Mutating a helical minibinder against a DUF1653 protein

The target is a DUF1653 domain-containing protein from Sphingomonadales, and the sequence may cover just one domain of it.

Target sequence: MPLGTLHTVRGIIERRPGYRFFIAVHEGGEWELEPSRRLTRYLDYPVTIEGVRTGFNRLEVVRIKRDGEEWPPQQSWTRWFNRWRKKQLP

Starting binder: SLSEAEVDEMYDKLDDLFAEKAKKTDKGGKSETEQDVEGAENEMDAIEELIKVTKSPDHIAILKKEYKEAEKDLAEAKAKLAKEKAA

The two are predicted to dock like this:
Amino acid sequence: MPLGTLHTVRGIIERRPGYRFFIAVHEGGEWELEPSRRLTRYLDYPVTIEGVRTGFNRLEVVRIKRDGEEWPPQQSWTRWFNRWRKKQLP
Amino acid sequence: SLSEAEVDEMYDKLDDLFAEKAKKTDKGGKSETEQDVEGAENEMDAIEELIKVTKSPDHIAILKKEYKEAEKDLAEAKAKLAKEKAA
Repeated sequence: MPLGTLHTVRGIIERRPGYRFFIAVHEGGEWELEPSRRLTRYLDYPVTIEGVRTGFNRLEVVRIKRDGEEWPPQQSWTRWFNRWRKKQLP
Repeated sequence: SLSEAEVDEMYDKLDDLFAEKAKKTDKGGKSETEQDVEGAENEMDAIEELIKVTKSPDHIAILKKEYKEAEKDLAEAKAKLAKEKAA
């Protein structure tokens, strides 16, 4: 699958040794997430993410919400997206 | 106390520092558990570097708490690596 594709994924985010984050997909399987300190607020609770594919089984989260909550305001996730964009253009 | 936006800005700075240190890490020929140890070390180094340039006591307190969690992460990664080498 080409890099840069957008995926909507529902699951539970885990932090693992090595400052690594994964989302365990409700339907099965998992994606590794590009690490971000912001993810620490979403651990161990059902979430929905929008992520951009950055590798074989890797996503960069561009917005996230806990299930049962509304998407965060555009301002909040736009900063996260802009930060991801800056990483692509060092 | 700190707003969510202030904490997020600090977190974004940590992410930038982590990415910088991860670029300097040679990943060729290393096992996944060896990479986990390096990831944990890069996290701790990023937090240490940010503390050095942070003036606010409230921000430093949060960073020191994050540093303690990173030490725990490193200890776990090292323990996993040691177990795999013994097997």

The target's site is rich in arginine. Strand residues R15, R16 and R20 flank a loop of P17, G18 and Y19, while P35 and S36 lead into a helix bearing R37, R38, T40 and R41. Helical R83 also contributes. The 87-residue binder meets this surface with three helices.

All structures and changes in binding here come from computation, and none has been measured. Each step modifies the reference, the best design so far. Mutated residues always belong to the binder, and the residues they touch to the target.

Step 1 pairs F18->I with A82->K. F18, in helix 1, rests against Y19, while A82, in helix 3, has no lasting contact. Computed binding goes down sharply. I18 only grazes R37, the binder shifts, and its D8 loses salt bridges to target R38 and R41. Isoleucine may be a poor substitute for a ring beside tyrosine.

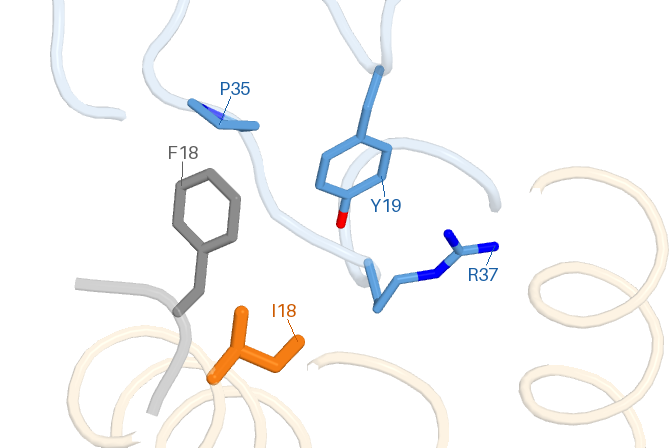
F18->I near target Y19, P35 and R37, with the old side chain gray, the new one orange and target residues blue. The close-ups each come from a single predicted structure, whose polar contacts are dashed; the text follows the consensus of the predictions, so the two can differ.

Step 2 combines F18->I with D36->M in helix 2, where the aspartate lies against P17 and G18 and pairs with R20. The modelled interaction gets much weaker. Neither new residue holds a contact, and binder D8 again loses its bridges in a shifted pose, which casts suspicion on the shared F18->I.

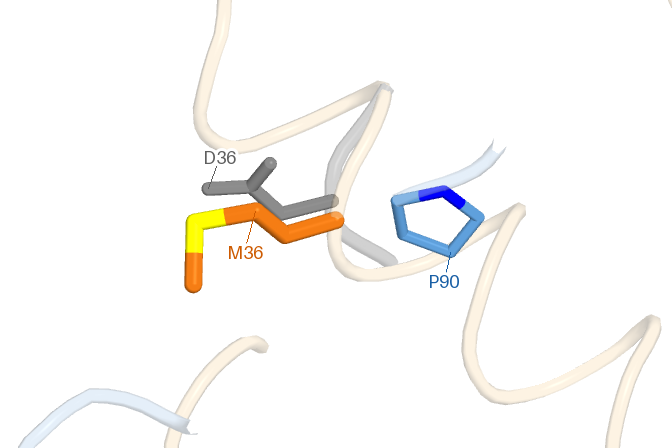
D36->M with target P90, the old binder laid onto the new pose.

Step 3 makes E66->Q and A77->F in helix 3. E66 forms a salt bridge with R37, and A77 skims P17. The pair is predicted to be damaging. F77 settles against P17 and G18, but Q66 hardly reaches R37, and binder E32 loses its bridge to target R20. The added packing apparently cannot repay the lost charge pairs.

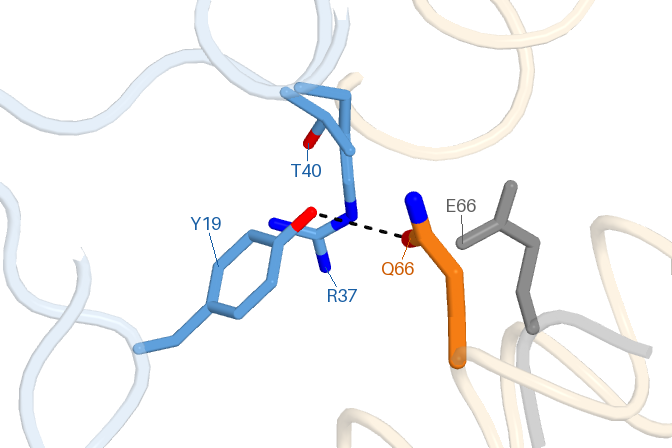
E66->Q near target Y19, R37 and T40.

Step 4 brings E4->R and Y11->V to helix 1, where E4 pairs with R41 and Y11 lies along R37 and R38. Computed binding falls steeply, and no reliable complex emerges. Plausibly the new arginine repels R41, while valine is too short to replace the ring.

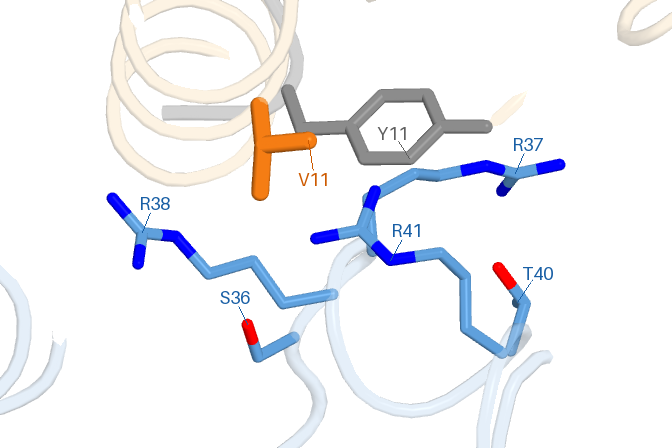
Y11->V laid onto the reference pose, near target R37, R38 and R41.

Step 5 spans the helices with D15->N, A40->R and E66->Y. D15 hydrogen-bonds to S36 and the R37 backbone and pairs with R83, A40 grazes G18, and E66 bridges to R37. The prediction is heavy damage, with the binder's placement left uncertain. Removing two acids and adding a base probably suits this positive surface badly.

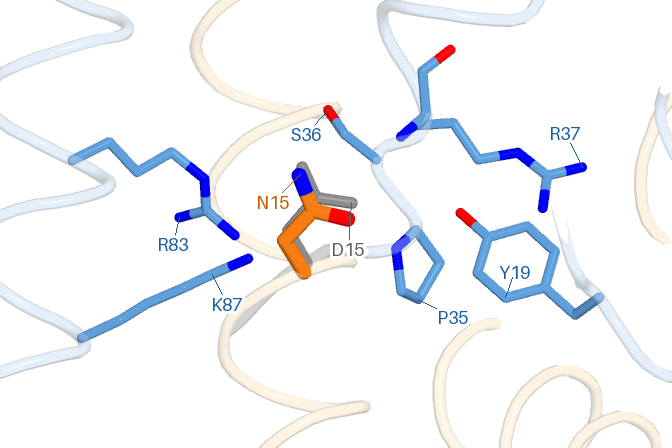
D15->N laid onto the reference pose, near target S36, R37 and R83.

Step 6 lengthens that same aspartate with D15->E and adds D73->F. In helix 3, D73 pairs with R15, touches P17 and hydrogen-bonds to the backbone of G18 and Y19. The modelled interaction becomes far weaker, with no dependable pose. Phenylalanine cannot make those polar contacts, though either mutation could be responsible.

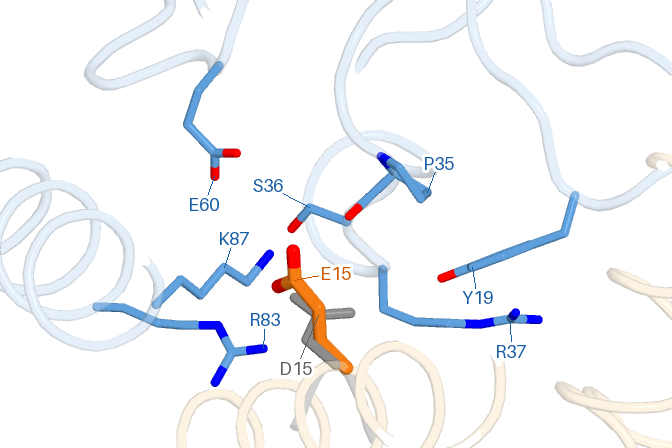
D15->E laid onto the reference pose, near target Y19, S36 and R37.

Step 7 turns two acids into amides, D12->N and E66->Q. D12, in helix 1, bridges to R38 and R83, and E66 to R37. Computed binding drops a long way, and the binder cannot be placed with confidence. Since amides keep roughly the same shape, lost charge is the likely cause.

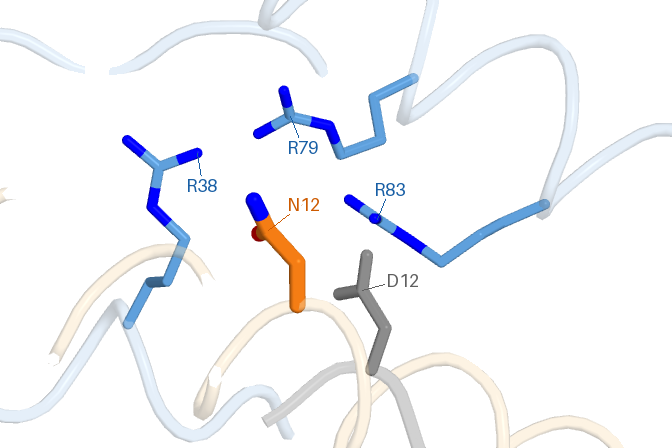
D12->N near target R38, R79 and R83.

Step 8 tries A40->S in helix 2 and E76->L in helix 3, at positions that brush G18 and P17 respectively. Computed binding goes up, and both mutations enter the reference. S40 hydrogen-bonds to the G18 backbone, while L76 still only brushes P17. Binder D15 gains a hydrogen bond to target Y19, and binder D73 loses its backbone bonds. The small hydroxyl seems to suit the loop, although it is not tested alone.

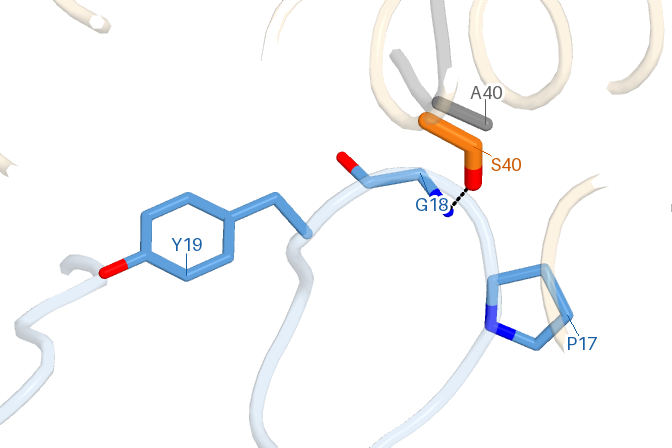
A40->S near target P17, G18 and Y19.

Step 9 makes E4->D, Y11->L and D15->E. In the new reference E4 leans on R41, Y11 on R37 and R38, and D15 bonds to Y19 and the R37 backbone. The set is predicted to be severely damaging and yields no trustworthy pose. Charge is unchanged, so side-chain length and shape appear to matter too.

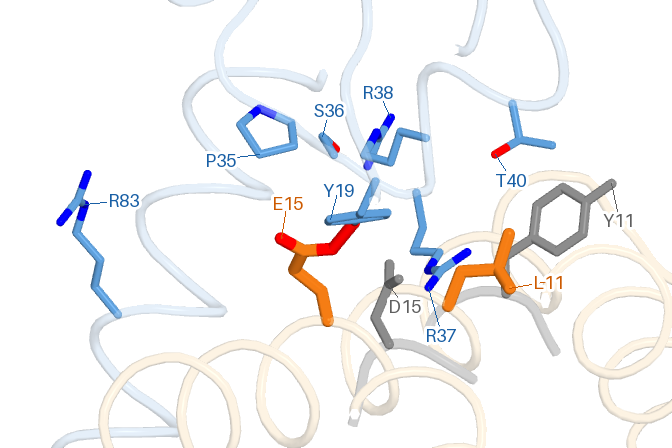
D15->E and Y11->L near target Y19, S36, R37 and R38.

Step 10 applies D8->A, D36->N and E66->Q. D8 pairs with R38 and R41, D36 with R20, and E66 now with both R15 and R37. The modelled interaction gets weaker. A8 scarcely reaches R38, while N36 and Q66 hydrogen-bond to R20 and R37 respectively. Neutral hydrogen bonds seem to replace salt bridges only in part.

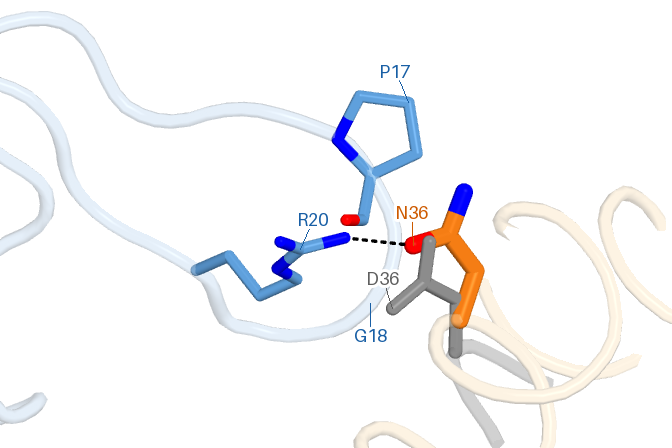
D36->N near target P17, G18 and R20.

Step 11 introduces L14->D in helix 1 and I47->E in helix 2. L14 sits against R37, which I47 touches lightly. Computed binding goes down greatly, leaving no clear arrangement to inspect. Even beside an arginine, nonpolar packing may be worth more than extra charge, and aspartate may also destabilize the helix.

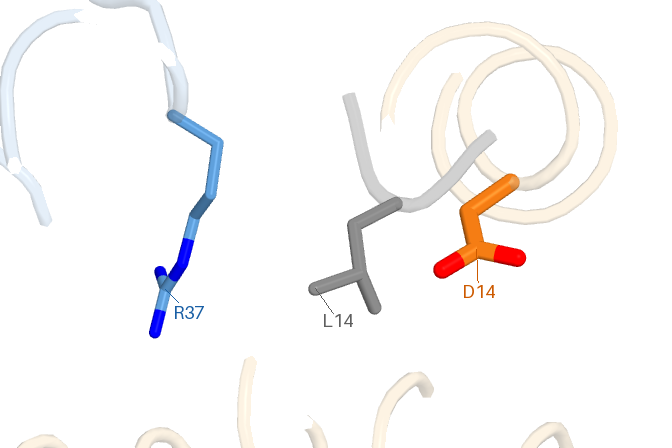
L14->D laid onto the reference pose, beside target R37.

Step 12 consists of S40->N and A70->Q. S40 bonds to the G18 backbone, and A70, in helix 3, just reaches R15. The modelled interaction weakens markedly, and the pose becomes unreliable. Larger side chains may crowd the target's loop, but no contacts are available to confirm this.

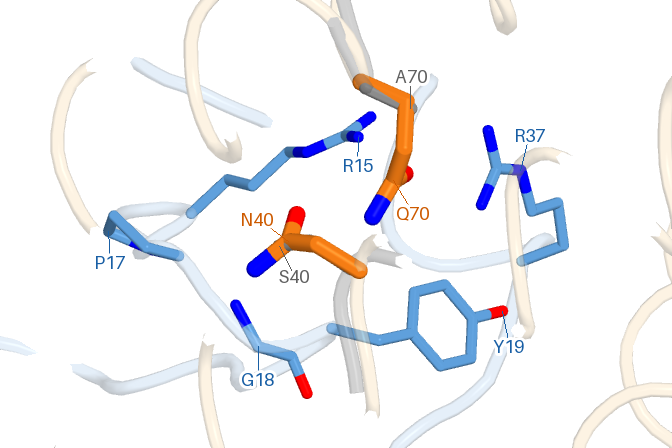
S40->N and A70->Q laid onto the reference pose, near target R15, G18 and Y19.

Step 13 combines D15->E, D36->M and D73->W. D15 bonds to Y19 and the R37 backbone, while D36 and D73 both touch P17 and pair with R20 and R15 respectively. Computed binding declines. E15 keeps both hydrogen bonds, M36 rests on P17 and R20, and W73 covers R15, R16 and P17. Glutamate can thus fit here, and the two lost salt bridges are the likelier cost.

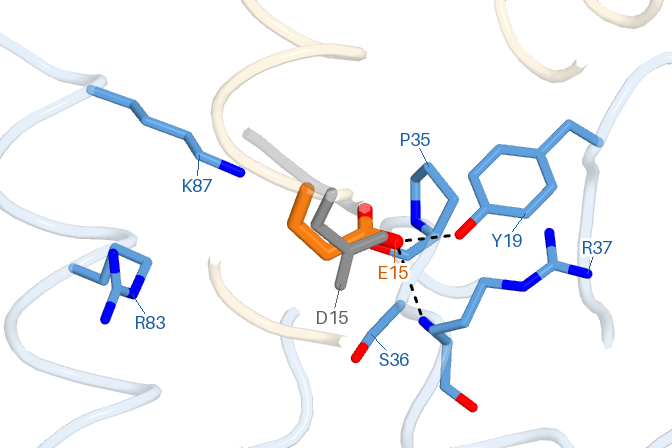
D15->E near target Y19, S36, R37 and R83.

Step 14 alters helix 1 with E9->Q, Y11->H and D12->E. E9 has no regular partner, Y11 lies on R37 and R38, and D12 bridges to R38 and R83. The predicted damage is large. Q9 stays unengaged, H11 touches only R37, and E12 moves its bridge to R79. Binder D8 also lets go of target R38, suggesting that the loss centres on that arginine.

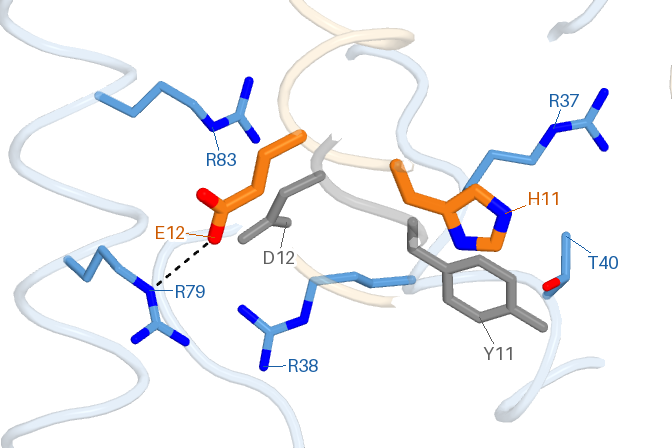
D12->E and Y11->H near target R37, R38, R79 and R83.

Step 15 makes D15->N and D73->E, changing the partner of Y19, S36 and R37 and the partner of R15 and P17. Computed binding is far lower, with no well-defined complex. Position 15 may need its charge, or position 73 its short reach; the two effects cannot be separated.

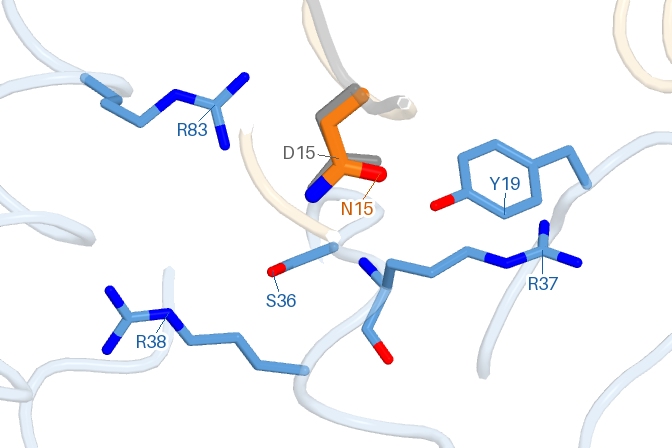
D15->N laid onto the reference pose, near target Y19, S36 and R37.

Step 16 introduces E4->M, F18->W and L50->V. E4 leans on R41 and F18 on Y19, while L50, in helix 2, has no persistent contact. The combination is predicted to be advantageous and becomes the reference. M4 and W18 keep the same partners and V50 gains none, so the contacts do not explain the gain. A broader ring against Y19 is one possibility.

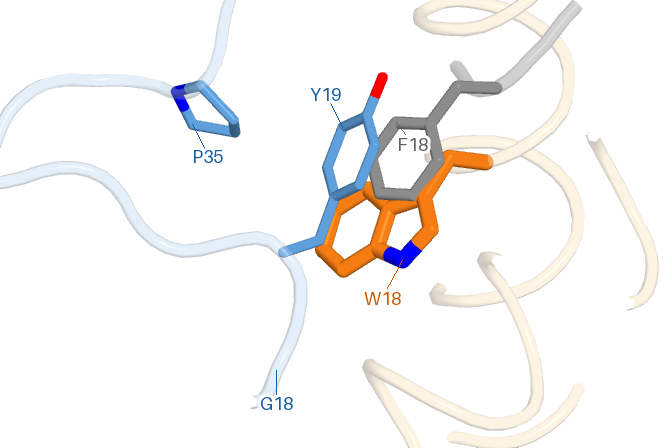
F18->W near target G18, Y19 and P35.

Step 17 tries M4->R, D8->Y and E66->T. M4 rests on R41, D8 bridges to R38 and R41, and E66 to R37. The modelled interaction gets far weaker, and no convincing placement is found. Losing two acids while setting an arginine opposite R41 probably spoils the charge match.

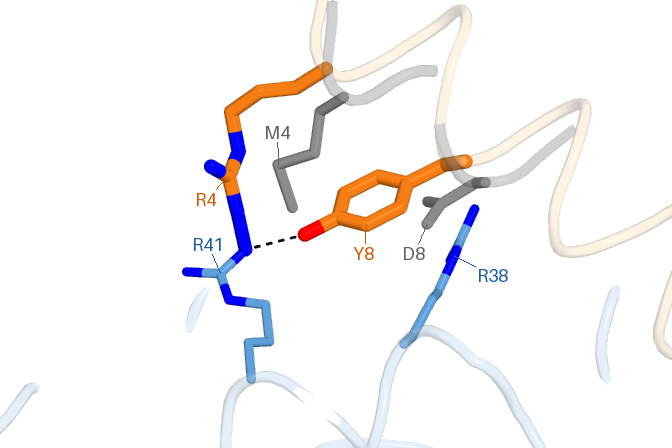
D8->Y and M4->R near target R38 and R41.

The best design is the reference from step 16, carrying E4->M, F18->W, A40->S, L50->V and E76->L. Its computed binding is far better than that of the starting binder, and its interface is confidently predicted.

Final binder: SLSMAEVDEMYDKLDDLWAEKAKKTDKGGKSETEQDVEGSENEMDAIEEVIKVTKSPDHIAILKKEYKEAEKDLALAKAKLAKEKAA

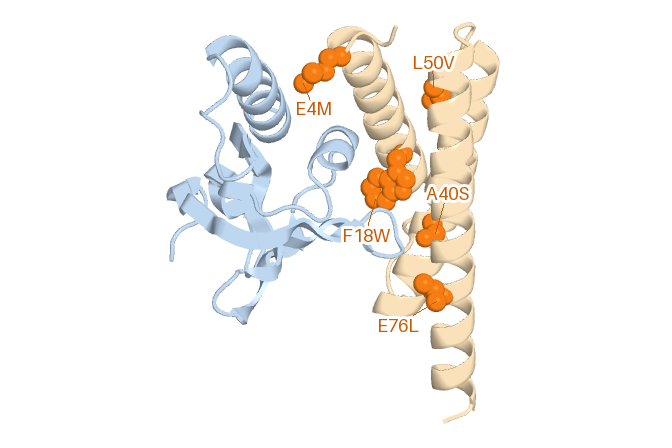
The whole final complex, target pale blue and binder pale orange, with side chains that differ from the start as orange spheres.

The predictions favor a binder that meets the target's arginines with acids from all three helices. Binder D8 pairs with R38 and R41, D12 with R38 and R83, D15 and D16 with R83, E32 and D36 with R20, E43 with R15 and R37, E66 with R37, and D73 with R15. Binder D15 also hydrogen-bonds to target Y19 and the R37 backbone.

Among these charges, they favor an aromatic ring at binder position 18 against target Y19, tyrosine at 11 across R37 and R38, leucine at 14 against R37, and a small hydrogen-bonding residue at 40 beside G18. Position 4 accepts methionine against R41. The changes to avoid are neutralizing the bridging acids or trading them for bulk, adding arginine at the interface, shrinking the aromatics, and replacing the nonpolar residues around target R37 with acids. Every step changes several residues, so each single-position preference remains an inference.